Interviewer: Which surface of the target does this nanobody cover?

Designer: A partly helical face of a bacterial DUF4180 domain-containing protein, where aromatic side chains lie among charged ones. All structures and binding effects here come from prediction, not from laboratory experiments.

Interviewer: The target sequence is: MDRFDEIAGETVLFAAADGSPIAGPTDVADLIGEAFSREARTIVLPVARLDPRFLVLSSRIAGEVIQKFTNYGFRVVILGDVSTAAAGSEPLQAFIRESNRGEGLWFLDDEAGLRARLER

The starting binder, our first reference, is: QVQLVETGGGLVQAGGSLRLSCVASGGTLSIVIMGWFRQAPGKERDFVAGIAANGVDPYYQDSVKGRFTISRDNAKNTVYLQMNSLKPEDTAVYYCKAIVLNPRVPLERNSVWGRGTLVTVSS

Predicted complex (target, then binder):
Amino acid sequence: MDRFDEIAGETVLFAAADGSPIAGPTDVADLIGEAFSREARTIVLPVARLDPRFLVLSSRIAGEVIQKFTNYGFRVVILGDVSTAAAGSEPLQAFIRESNRGEGLWFLDDEAGLRARLER
Amino acid sequence: QVQLVETGGGLVQAGGSLRLSCVASGGTLSIVIMGWFRQAPGKERDFVAGIAANGVDPYYQDSVKGRFTISRDNAKNTVYLQMNSLKPEDTAVYYCKAIVLNPRVPLERNSVWGRGTLVTVSS
Repeated sequence: MDRFDEIAGETVLFAAADGSPIAGPTDVADLIGEAFSREARTIVLPVARLDPRFLVLSSRIAGEVIQKFTNYGFRVVILGDVSTAAAGSEPLQAFIRESNRGEGLWFLDDEAGLRARLER
Repeated sequence: QVQLVETGGGLVQAGGSLRLSCVASGGTLSIVIMGWFRQAPGKERDFVAGIAANGVDPYYQDSVKGRFTISRDNAKNTVYLQMNSLKPEDTAVYYCKAIVLNPRVPLERNSVWGRGTLVTVSS
């Protein structure tokens, strides 16, 4: 289900696309434990794994979940197509753009893009 | 820097219990995760249990769920592993591990290991 891969000298945890939706910080405790167990530095959350309201910024779900990962020093990657959610939300567009400028949170379309970004 | 010291290992009969302690010292405010790994003879080091520095979000390997409990006493900078219903296959050296953030380089992190404590479970 969940998968580990070595990319650019670091271990990356890919959360399974199927499973209970991530709707709050308590839903990611097992991912944090797995990342700790294998020394992963980057945790990838496929869009299919996210609660439908995750990318609705007023729900605060994304903020709380990402803050938990960030407090533990993990990089988080939201992987997949977010274009529909972004098209309907200027705040989300701005959030994605600013996040992608940094090192702690990335929104990327696919695994090839992630590999390219980590190899930079 | 951060140092970890494990205590509580020993010889116990199958079905018995032990409580391991791991005391952290030095730069402990930089610790974000602590946990336990074990290494049985002839095997690689395996994850056992982990917990966030604030004492929440415990996570266990499946083989120990329901038998082992990890907890943290923040006042003492100590993490515990309560091991119940011990089996001979739990025999291993148990190592404490911490993940430490570098306050000067925000995304740099290091693993710190203790020296281990031996647990022997006899039949």

Numbering runs sequentially along each chain, without an antibody scheme. What does Asp57→Asn + Leu101→Val + Ser111→Asp do?

Designer: The modelled interface improves, and this becomes the reference. Asp111 in CDR3 forms a salt bridge with target Arg41, despite lying near the like-charged target Glu39. Asn57 in CDR2 gives up a bridge to target Lys68, and Val101 only grazes target Gly73. The new bridge may outweigh those losses, but no substitution is isolated.

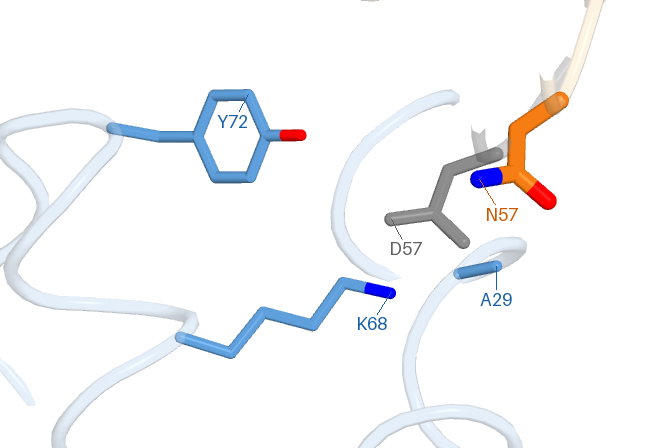
Asp57→Asn beside target Ala29, Lys68 and Tyr72, with the old side chain gray, the new one orange and target residues blue. Throughout, dashed lines are the polar contacts of just the one model drawn; a bond that most other predictions lack is treated as absent in the text.

Interviewer: And Ile33→Thr + Tyr59→Gly?

Designer: Predicted affinity decreases sharply, and no reliable binding pose emerges. Ile33 in CDR1 lay against target Phe36 and Tyr72, and Tyr59 in CDR2 against target Gly33, Glu34 and Ser37. Both substitutions remove nonpolar surface.

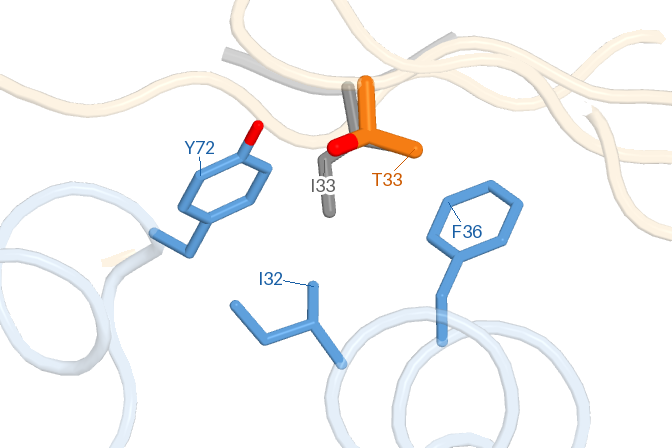
Ile33→Thr with target Ile32, Phe36 and Tyr72.

Interviewer: What about Ile33→Asn alone?

Designer: It comes out far behind in the prediction. Asparagine still reaches target Phe36 and Tyr72, but its polar amide probably suits those rings poorly. Binder Pro106 also loses target Thr70.

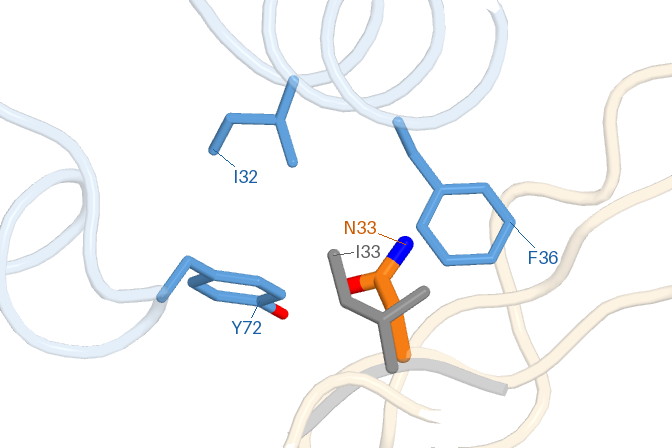
Ile33→Asn with target Ile32, Phe36 and Tyr72.

Interviewer: How does Ile33→Phe + Gly35→Lys + Arg109→Met fare?

Designer: It underperforms badly in silico, with no trustworthy pose. Phenylalanine could crowd the rings Ile33 touched, lysine brings bulk and charge beside target Phe36, and methionine cannot reproduce Arg109's side-chain hydrogen bond to the backbone of target Ala40. Any of these could contribute.

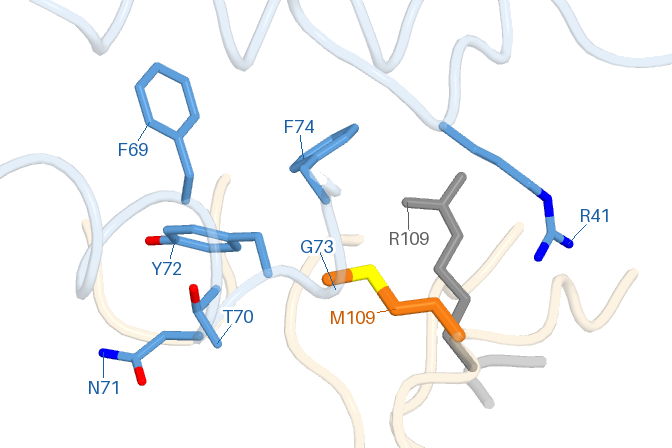
Arg109→Met, laid onto the earlier design's pose, with target Arg41 and Phe69 through Phe74.

Interviewer: And Ser30→Ile + Ile31→Val?

Designer: Predicted affinity is essentially unchanged, so the reference stays. Neither CDR1 position holds a steady contact with the target, before or after.

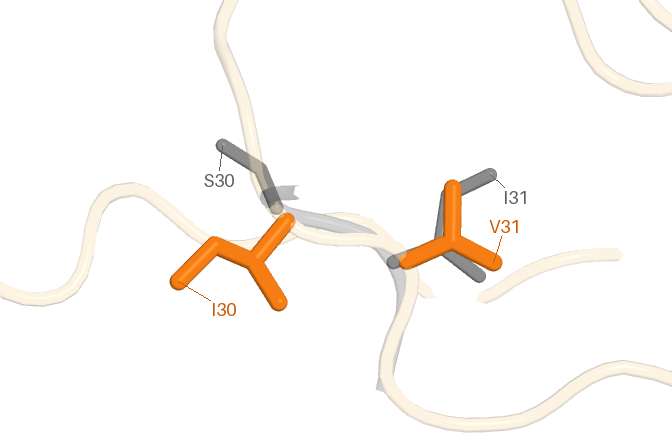
Ser30→Ile + Ile31→Val, with no target residue close enough to draw.

Interviewer: What happens with Ala52→Phe?

Designer: This design comes out ahead in the prediction and becomes the reference. In CDR2, alanine touched only target Tyr72, while the ring also reaches target Ala29 and Ile32, plausibly burying more hydrophobic surface. Framework Trp113 also meets target Glu39.

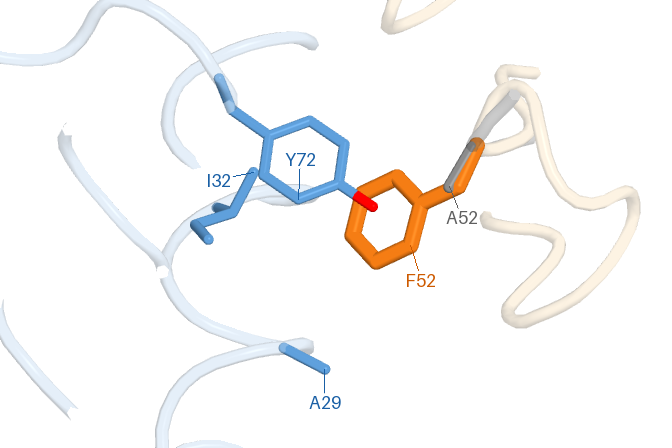
Ala52→Phe with target Ala29, Ile32 and Tyr72.

Interviewer: And Phe52→Leu + Pro58→Thr?

Designer: Predicted affinity increases, giving a new reference. Leucine keeps only target Tyr72, and position 58 has no steady contact either way. However, binder Tyr59 shifts toward target Asp30 and hydrogen-bonds to target Ala29's backbone, while binder Arg109 gains a backbone hydrogen bond to target Arg41. Either substitution might allow this reseating.

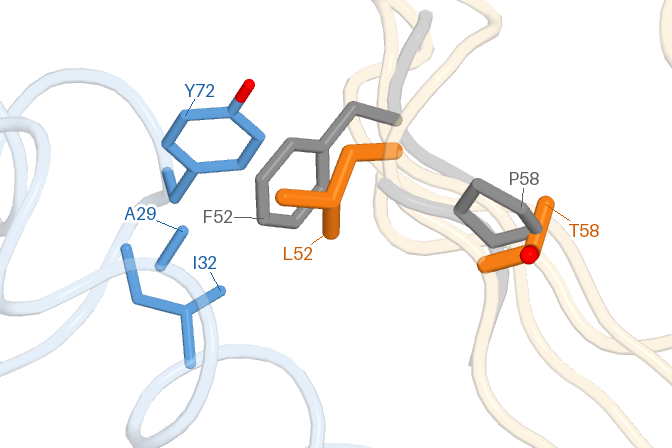
Phe52→Leu + Pro58→Thr with target Ala29, Ile32 and Tyr72.

Interviewer: What about Gly50→Val + Arg109→Lys + Asp111→Gln?

Designer: The modelled interface deteriorates. Val50 in CDR2 gains contact with target Phe36, but neutral Gln111 forfeits the salt bridge to target Arg41. Lys109 loses arginine's hydrogen bonds to target Arg41 and Gly73 and its contact with target Phe74, so positive charge alone seems insufficient there.

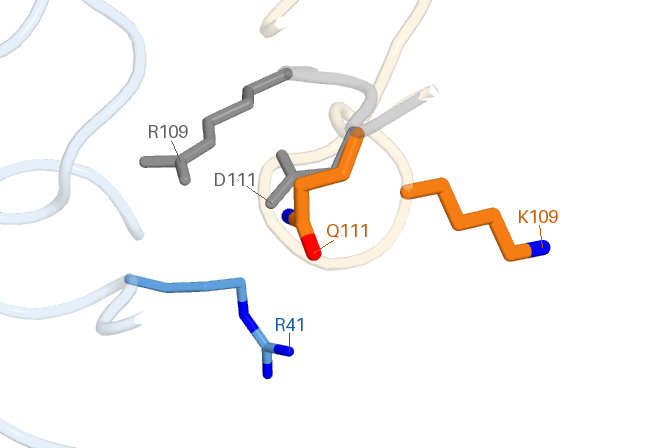
Arg109→Lys + Asp111→Gln near target Arg41, with the old binder laid onto the new pose.

Interviewer: And Gly50→Tyr + Tyr59→Trp + Arg109→Phe?

Designer: Predicted affinity decreases steeply, leaving no dependable pose. Tyrosine may not fit where glycine skimmed target Phe36. The other substitutions remove Tyr59's hydroxyl and Arg109's guanidinium, both useful hydrogen-bonding groups.

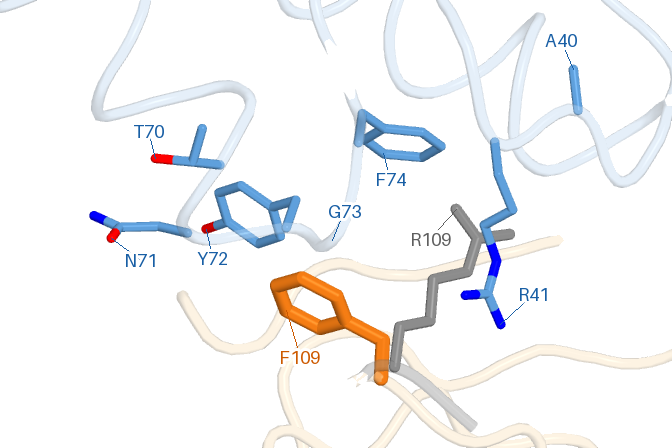
Arg109→Phe with target Ala40, Arg41 and Thr70 through Phe74.

Interviewer: How about Ala53→Tyr + Ile99→Thr + Pro106→Gln?

Designer: That design underperforms in silico. In CDR3, the smaller, more polar Thr99 only brushes target Phe36, where isoleucine sat snugly, and Gln106 loses proline's contact with target Thr70. Tyr53, like alanine, scarcely reaches target Tyr72, apparently offering little compensation.

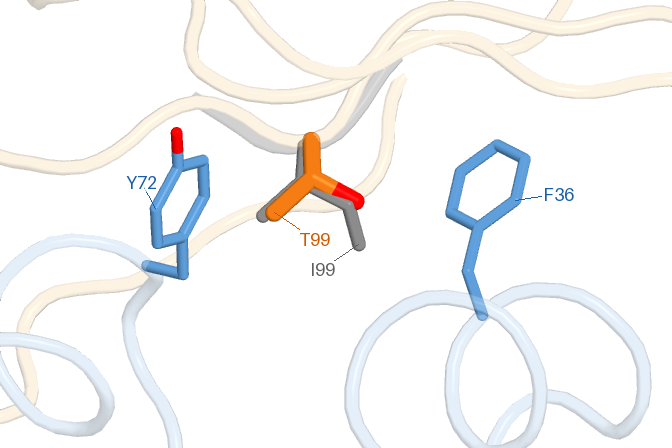
Ile99→Thr with target Phe36 and Tyr72.

Interviewer: And Ile33→Gly + Ala53→Tyr?

Designer: The modelled interface deteriorates severely. Without its side chain, position 33 loses target Phe36, Tyr72 and Phe74, all of which it touches in the current reference. Tyr53 finds no steady partner, and framework Phe37 loses target Phe36. A hole in the hydrophobic core is a likely explanation.

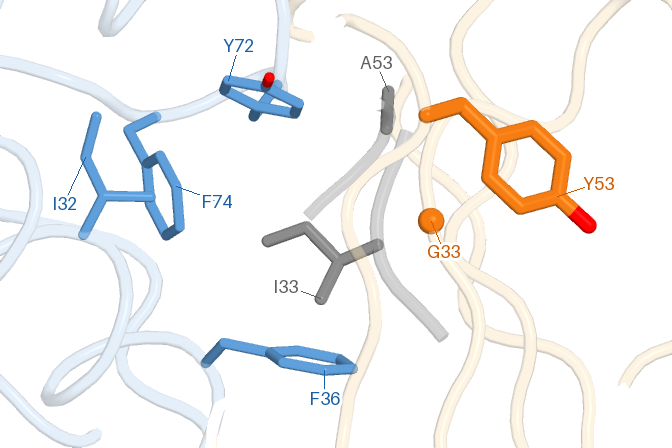
Ile33→Gly + Ala53→Tyr with target Ile32, Phe36, Tyr72 and Phe74.

Interviewer: What does Ile33→Asp + Leu52→Val do?

Designer: It falls far behind in the prediction, without a credible pose. Burying a carboxylate among the target's aromatic rings should be costly, and valine shortens the side chain that met target Tyr72.

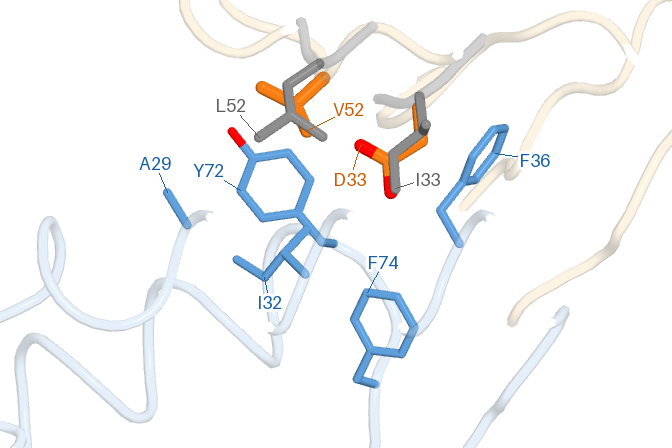
Ile33→Asp + Leu52→Val with target Ala29, Ile32, Phe36, Tyr72 and Phe74.

Interviewer: And Ile33→Val + Leu52→Pro + Asp111→Asn?

Designer: Predicted affinity decreases greatly. Val33 keeps target Phe36 and Tyr72 but misses Phe74. Pro52 still touches target Tyr72, though it may strain CDR2, and Asn111 loses the bridge to target Arg41. The effects cannot be separated.

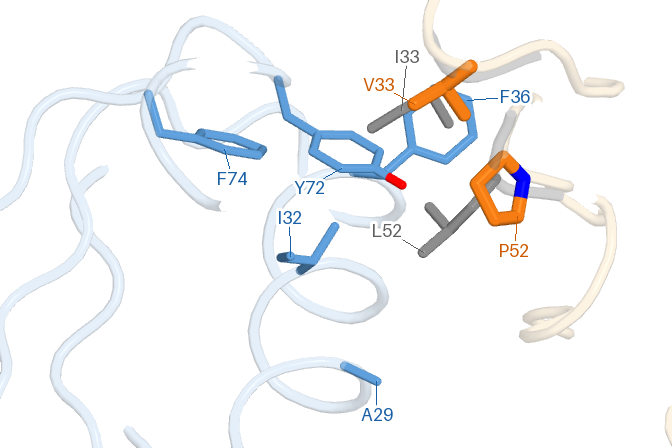
Ile33→Val + Leu52→Pro with target Ala29, Ile32, Phe36, Tyr72 and Phe74.

Interviewer: What about Leu52→Thr + Tyr59→Leu?

Designer: This comes out behind in the prediction. Thr52 retains target Tyr72, but Leu59 keeps only target Gly33. Lacking a hydroxyl, it drops the hydrogen bonds to target Ala29 and Asp30, which probably contributes.

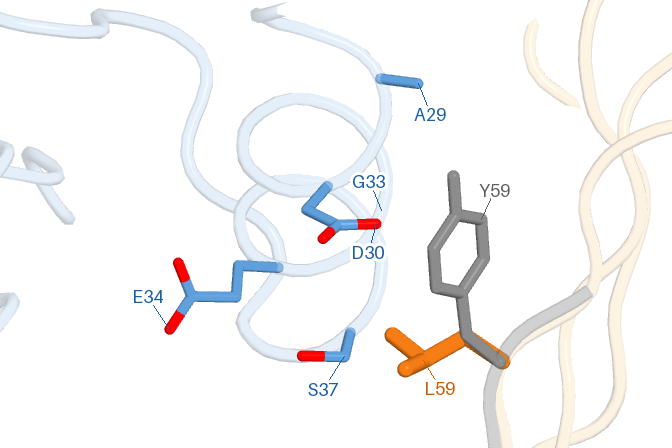
Tyr59→Leu with target Ala29, Asp30, Gly33, Glu34 and Ser37.

Interviewer: And Ile99→Pro alone?

Designer: The modelled interface deteriorates. Proline still meets target Phe36, but binder Ile33 loses target Phe74. Perhaps the constrained backbone disturbs neighbouring packing.

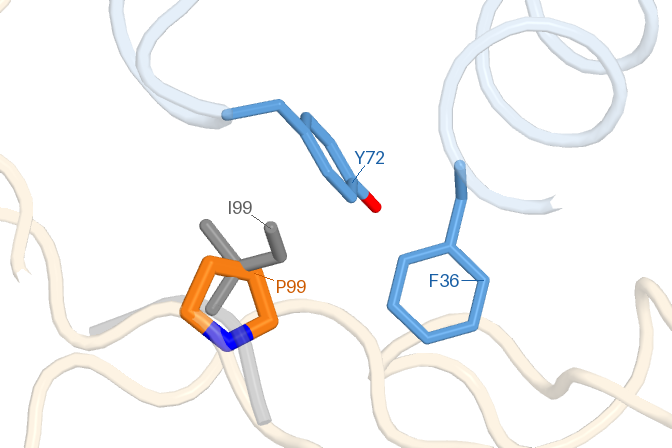
Ile99→Pro with target Phe36 and Tyr72.

Interviewer: How does Leu52→Ile + Ile99→Leu fare?

Designer: It underperforms in silico. The positions keep target Tyr72 and Phe36 respectively, so their own contacts don't explain it. Binder Ile33 loses target Phe74 and binder Tyr59 loosens from target Asp30, suggesting that side-chain branching affects the wider fit.

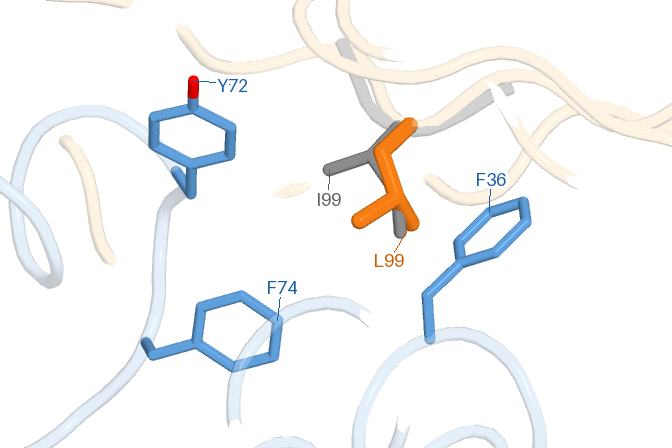
Ile99→Leu with target Phe36, Tyr72 and Phe74.

Interviewer: And Val32→Met + Leu107→Tyr + Asp111→Asn?

Designer: Predicted affinity decreases. Met32 in CDR1 adds target Asn71 to Tyr72, and Tyr107 in CDR3 gains hydrogen bonds to target Arg41 and Arg75. But Asn111 loses the salt bridge, and binder Arg109 its backbone bond, both to target Arg41. Those losses may outweigh the gains.

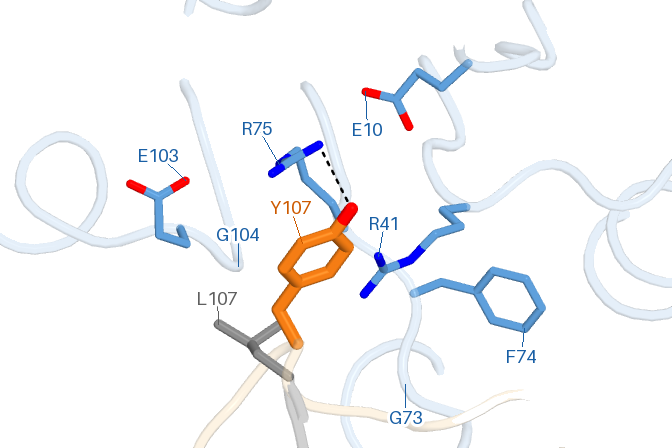
Leu107→Tyr with target Arg41, Arg75, Glu103 and nearby residues.

Interviewer: Which design is best overall?

Designer: The reference carrying Ala52→Leu + Asp57→Asn + Pro58→Thr + Leu101→Val + Ser111→Asp. It far outperforms the start in silico, with a confidently predicted interface.

Its sequence is: QVQLVETGGGLVQAGGSLRLSCVASGGTLSIVIMGWFRQAPGKERDFVAGILANGVNTYYQDSVKGRFTISRDNAKNTVYLQMNSLKPEDTAVYYCKAIVVNPRVPLERNDVWGRGTLVTVSS

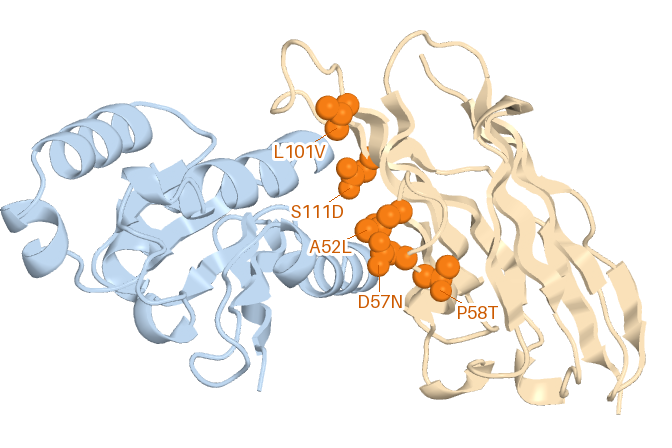
The final complex, with the target pale blue, the binder pale orange and side chains that differ from the start as orange spheres.

Interviewer: What does this target want from a binder?

Designer: The predictions favor hydrophobic cover for target Phe36, Tyr72 and Phe74. Binder Ile33 is central, supported by Val32, Leu52, Ile99 and framework Phe37 and Phe47.

Around that core, they favor specific polar partners: binder Tyr59 for target Ala29 and Asp30, Lys97 for target Glu39, Arg109 for the target backbone at Arg41 and Gly73, and Asp111 for target Arg41's charge.

They disfavor polarity at binder position 33 and proline at 99. Designs that resize residue 33, replace Tyr59 or Arg109, or neutralize Asp111 also fall behind, although those changes always come with others.